Interviewer: The target is a YbgC/FadM family acyl-CoA thioesterase from an Omnitrophica bacterium: MAHRLRRKIYYHDTDAGGVVYYANYLKHFEEARTEFLADNGVDINMLMQKGIWFVVKGIEVNYRKPARYSDLIDISTGITKLKHVSIDFLQEARKGDELLVSARTVLVCVDSGFRACQIPEEVEECLRK

The starting minibinder has 63 residues: SEDIFARAFLDAFSGEDLRELMKQNNGDIRIYAEYDLETGRAIAKIYDKDDNLLAKKEFSIRS

Where do they meet?

Designer: The binder's first strand pairs with the target's K57 to Y63 strand, while its helices cover target Y22, A23 and L26. All structures and binding effects here come from computation, not measurement.

Interviewer: E38Q changes a binder loop residue with no lasting target contact. Is it predicted to improve on the start?

Designer: No, it is roughly equal. Glutamine finds no partner either.

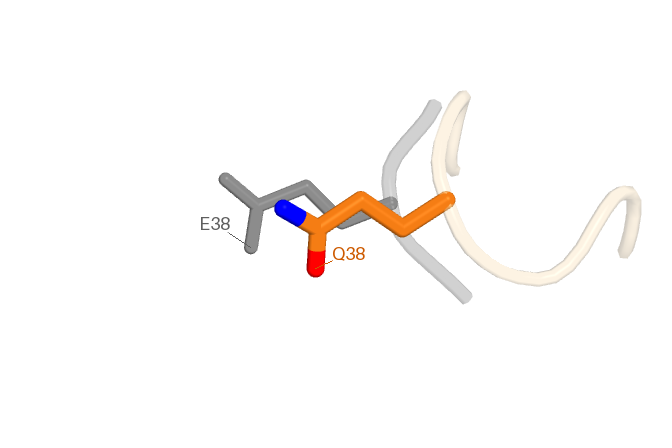
E38Q, with no target residue near enough to draw; close-ups show old side chains gray, new ones orange and target residues blue. Only one of the repeated predictions is pictured each time, with dashes for its possible hydrogen bonds; the description keeps to bonds found in a majority of the models.

Interviewer: R19A shortens a second-helix residue grazing target D15 and Y22. Stronger or weaker?

Designer: Neither, as modelled. Alanine grazes the same pair, so arginine probably adds little.

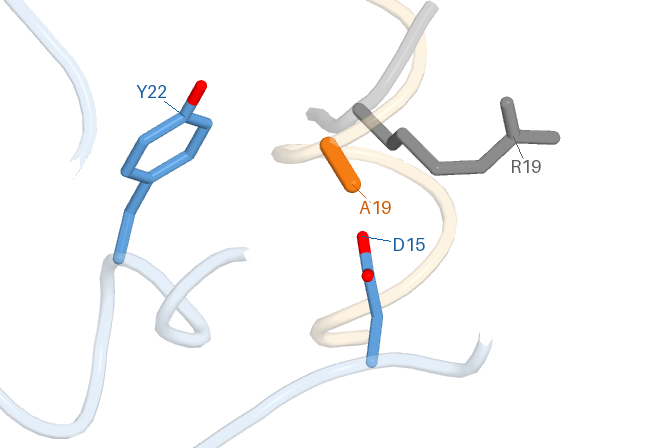
R19A beside target D15 and Y22.

Interviewer: R7M removes a first-helix positive charge near target K27. Bad news for binding?

Designer: The prediction is neutral news. Methionine makes no stable contact, and the repulsion it relieves seems minor.

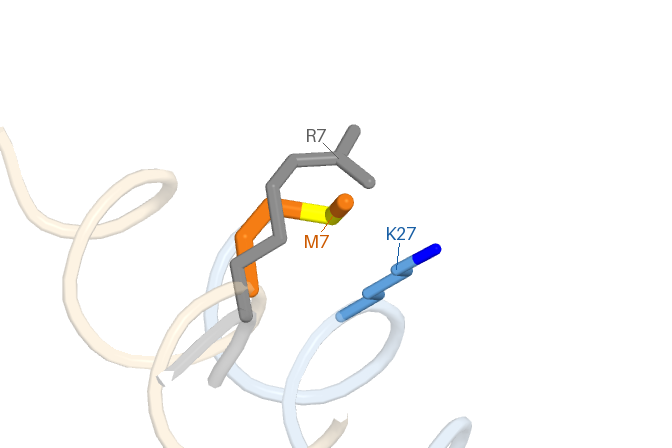
R7M beside target K27.

Interviewer: In the first strand, R30S replaces an arginine that touches target N62 and salt-bridges target E60, and E34V alters a residue skimming target K57 and G58. Any damage?

Designer: No, predicted binding holds. Serine hydrogen-bonds to target N62, perhaps offsetting the lost bridge.

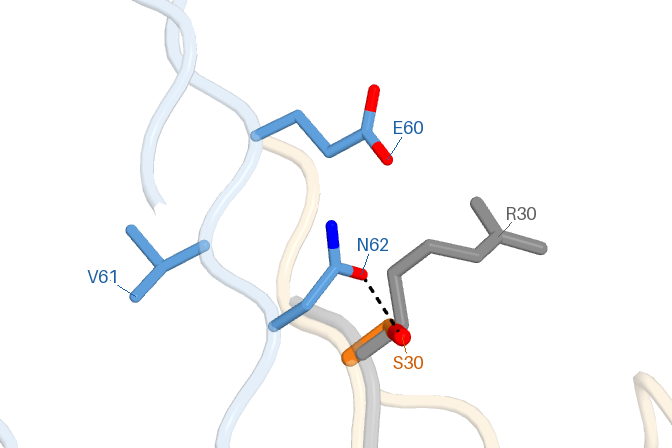
R30S with target E60, V61 and N62.

Interviewer: Y35R replaces a strand tyrosine lying against target K57 and F114. Tighter, looser or the same?

Designer: Tighter, by prediction, and this design becomes the running best. Arginine keeps the backbone pairing with target K57 and adds a hydrogen bond to the backbone of target V56, which plausibly anchors this end of the strand.

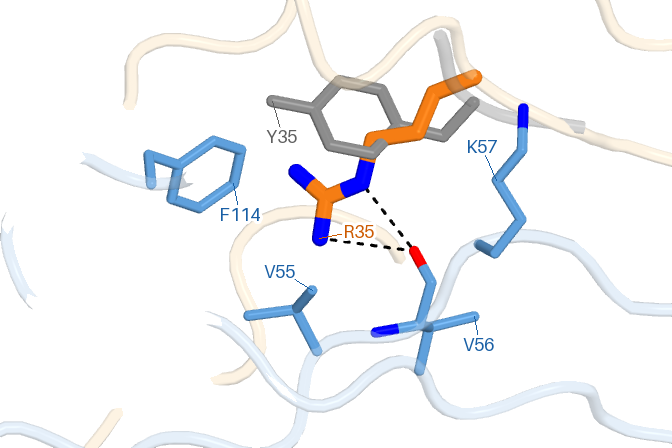
Y35R among target V55, V56, K57 and F114.

Interviewer: A6I enlarges a helix residue on target L26, and G27A a loop residue near target Y63 and R64. An improvement?

Designer: No, they compute as about equal. Isoleucine also reaches target E30, but binder E2 and D3 now sit near that like charge, possibly cancelling any gain.

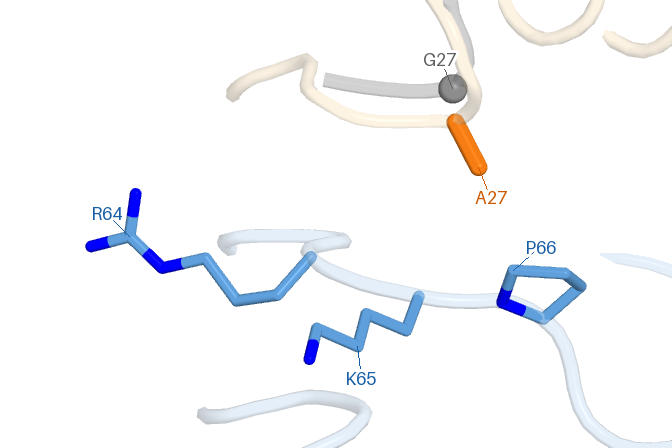
G27A near target R64, K65 and P66.

Interviewer: R30F trades the salt bridge with target E60 for an aromatic ring. A stronger binder or a weaker one?

Designer: A weaker one is predicted. The ring rests against target E60, V61 and N62 but, unlike serine, offers no hydrogen bond, which this polar patch probably needs.

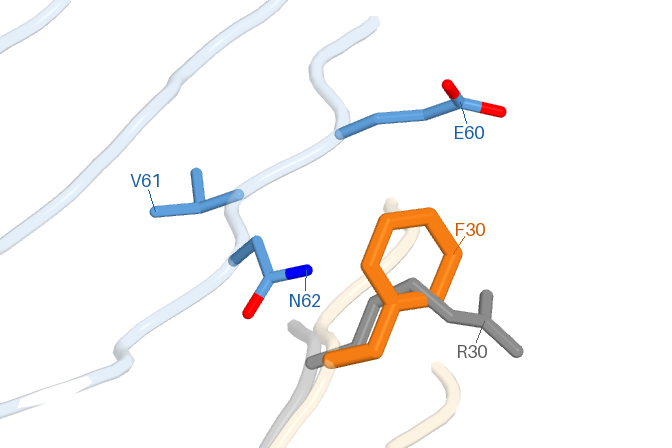
R30F with target E60, V61 and N62.

Interviewer: E34A trims the residue skimming target K57 and G58, and R35F replaces the arginine bonded to target V56. Is that bad news?

Designer: Yes, modelled binding suffers. Phenylalanine touches target V56 and K57 without the side-chain hydrogen bond. That is the likely cost, though the mutations aren't separated.

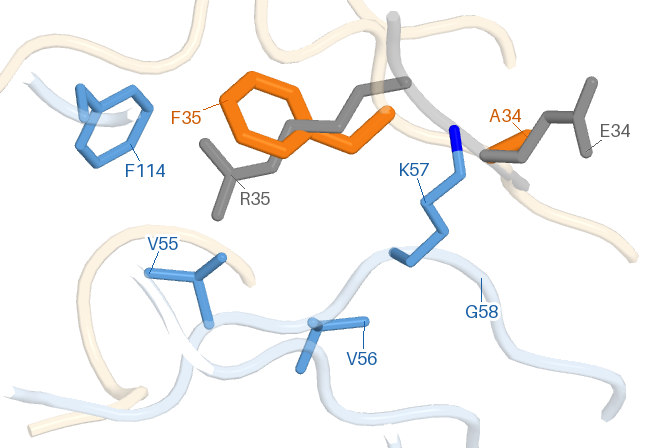
R35F and E34A with target V56, K57, G58 and F114.

Interviewer: A6L changes a contact with target L26, D28E a loop salt bridge to target R64, R30T the bridge to target E60, and I61V a loop residue without a partner. Does binding take a hit?

Designer: No, it is predicted to improve, and all four join the running best. Binder L6 reaches target I59, binder E28 lies against target R64, and binder T30 hydrogen-bonds to target N62 and R64. Both hydrophobic and polar contacts may help, but no single mutation can be credited.

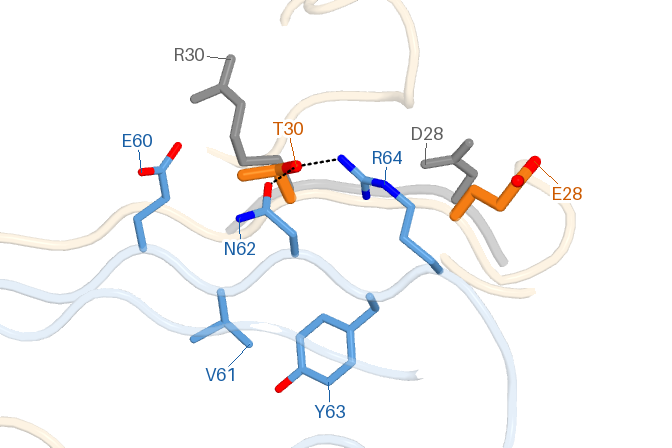
R30T and D28E along target E60 to R64.

Interviewer: L18K alters a helix contact with target Y22, and I31L a strand contact with target Y63. Your verdict?

Designer: The same predicted binding. Lysine hydrogen-bonds to target Y22, but binder M22 and I29 stop nestling against target Y63, perhaps an even trade.

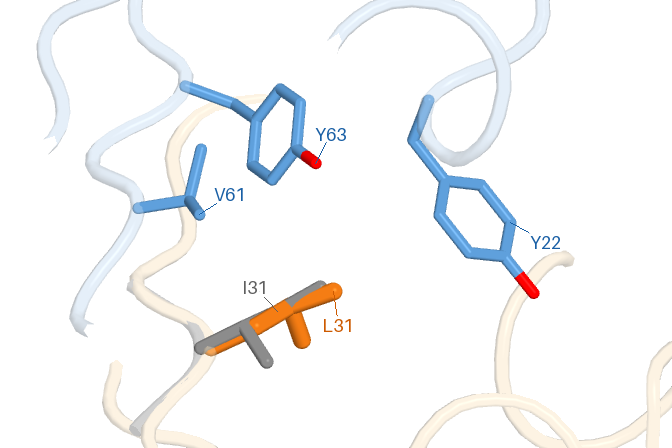
I31L with target Y22, V61 and Y63.

Interviewer: Take D3W, G15L, T30Y and L37I. Binder D3 bonds to target V56's backbone, G15 has no firm partner, T30 bonds to target N62 and R64, and L37 touches target K57, V108 and F114. An improvement?

Designer: No, a predicted step backward. Tryptophan reaches target K27, leucine target V19 and tyrosine target E60, but these apparently fail to repay the hydrogen bonds lost with binder D3 and T30.

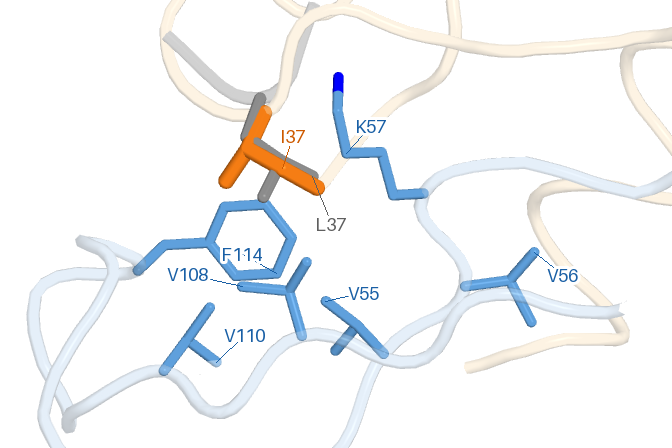
L37I with target K57, V108, V110 and F114.

Interviewer: F5R changes a helix contact with target V56 and E28A the contact with target R64, while E34R and D36E alter strand residues brushing target K57. Stronger or weaker?

Designer: Far weaker in the prediction. Binder R5 only grazes target V55, and binder R34 puts positive charge beside target K57. Lost hydrophobic contact and new repulsion could both contribute.

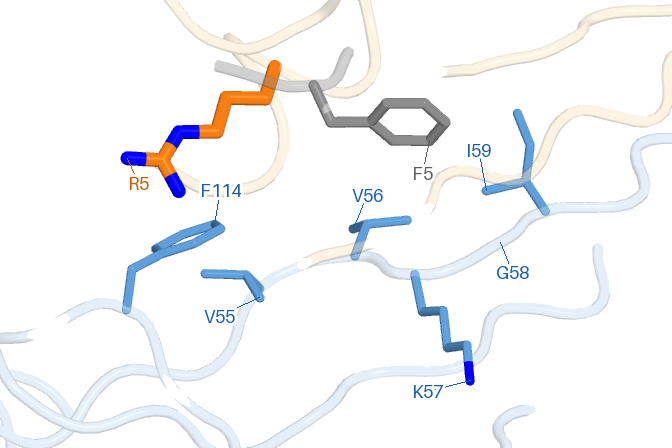
F5R with target V55 to I59 and F114.

Interviewer: I29L changes the strand residue paired with target Y63, and E34P the one near target K57 and G58. Bad news?

Designer: Yes, computed binding falls. Leucine keeps the pairing but loses the snug fit against target Y63 and a hydrogen bond to target R64. Proline may also distort the strand.

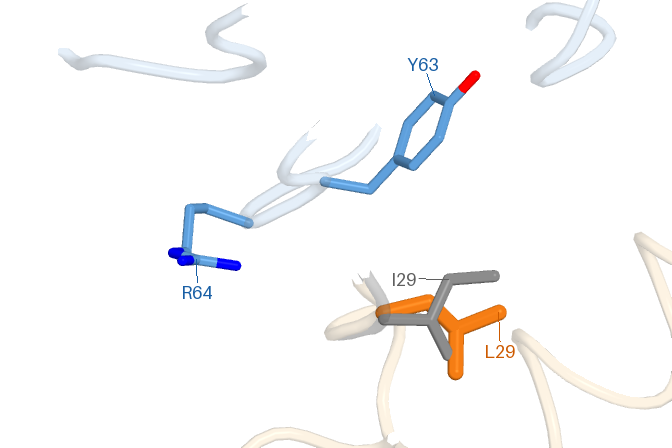
I29L beside target Y63 and R64.

Interviewer: E34D shortens that glutamate near target K57, and L37I reshapes the loop contact with target K57, V108 and F114. Any harm?

Designer: No, binding is expected to stay level. Aspartate salt-bridges target K57 while isoleucine loses target V108, so the effects may be small or cancel.

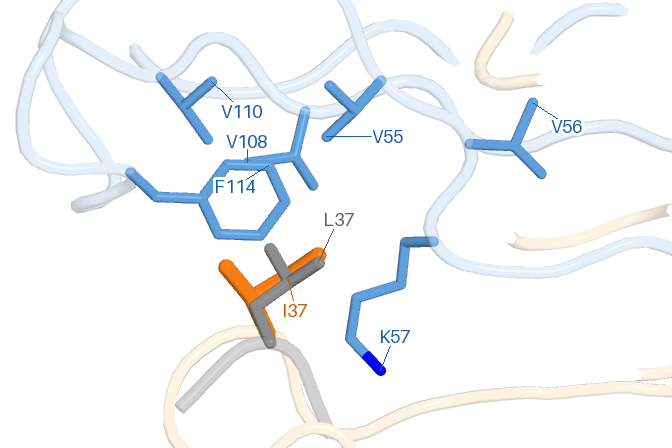
L37I among target K57, V108, V110 and F114.

Interviewer: I31L, at the residue against target Y63, now comes with Y32F, on the fringe of target I59 and E60. Tighter, looser or the same?

Designer: The same, as modelled. Both conservative replacements keep their contacts, including backbone pairing with target V61.

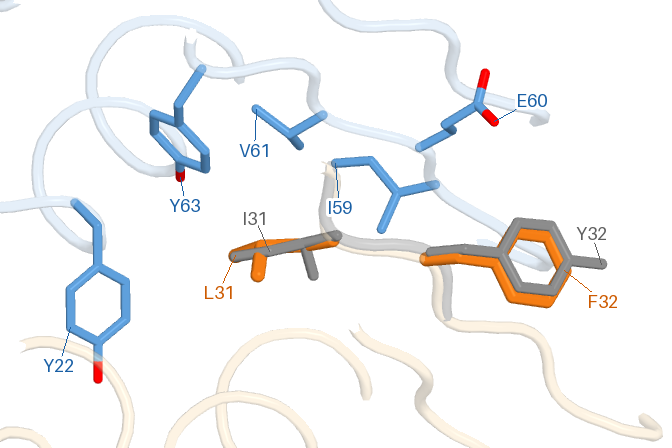
I31L and Y32F with target Y22, I59, E60, V61 and Y63.

Interviewer: D3E and R35M replace residues bonded to target V56, A33I enlarges one paired with target I59, and S60F changes a third-strand residue with no regular contact. An improvement?

Designer: No, the prediction is a step backward. Strand pairing survives, but the hydrogen bonds to target V56 vanish, a plausible cause among several changes.

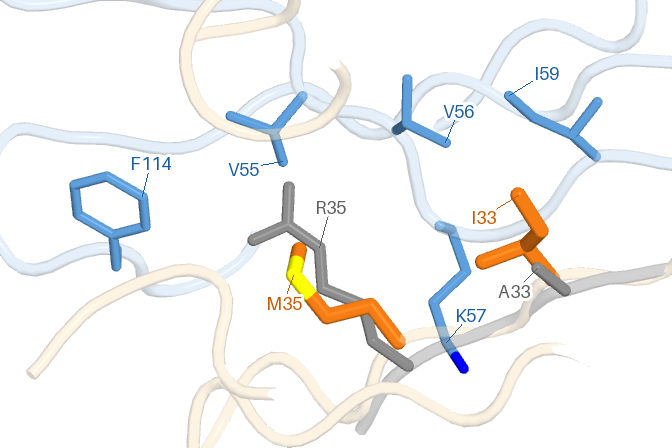
R35M and A33I with target V56, K57, I59 and F114.

Interviewer: E2F replaces a loop residue without a settled partner, and Y32K the tyrosine on the fringe of target I59 and E60. Stronger or weaker?

Designer: Predicted stronger, so both enter the running best. Phenylalanine lies against target L26 and K27, and lysine against target E60. Added hydrophobic burial and complementary charge are each possible reasons.

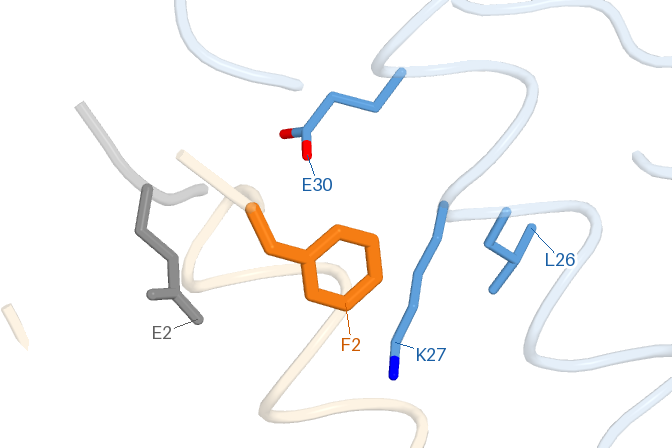
E2F with target L26, K27 and E30.

Interviewer: Which design is best overall?

Designer: That one, with E2F, A6L, D28E, R30T, Y32K, Y35R and I61V. It is predicted to bind far better than the start, with a confidently modelled interface: SFDIFLRAFLDAFSGEDLRELMKQNNGEITIKAERDLETGRAIAKIYDKDDNLLAKKEFSVRS

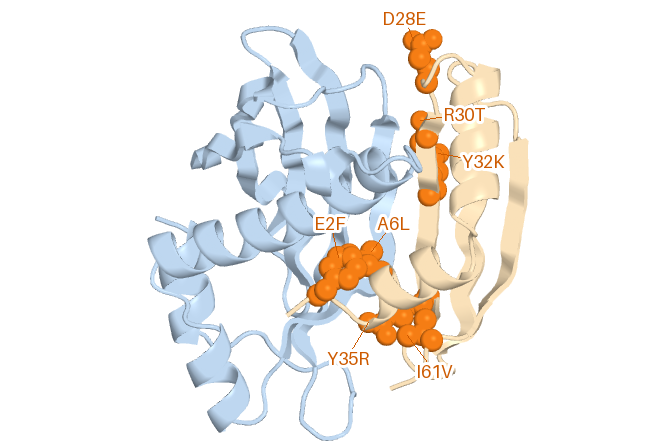
The final complex, with the target pale blue, the binder pale orange and side chains that differ from the start as orange spheres.

Interviewer: What does this target want from a binder?

Designer: The predictions favor a strand whose positions 29, 31, 33 and 35 pair with the backbone of target Y63, V61, I59 and K57. Along it, they favor arginine at 35, which joins binder D3 in bonding to target V56, and a polar residue such as threonine at 30.

Hydrophobic side chains carry much of the rest. Binder F5 and L6 cover target V56 and I59; binder F2, F9 and L10 gather on target L26; binder L18 meets target Y22; and binder L37 meets target F114.

The predictions argue against aromatics at 30. Less certainly, since these mutations come in groups, they discourage arginine at 5, arginine or proline at 34, and nonpolar replacements for binder R35.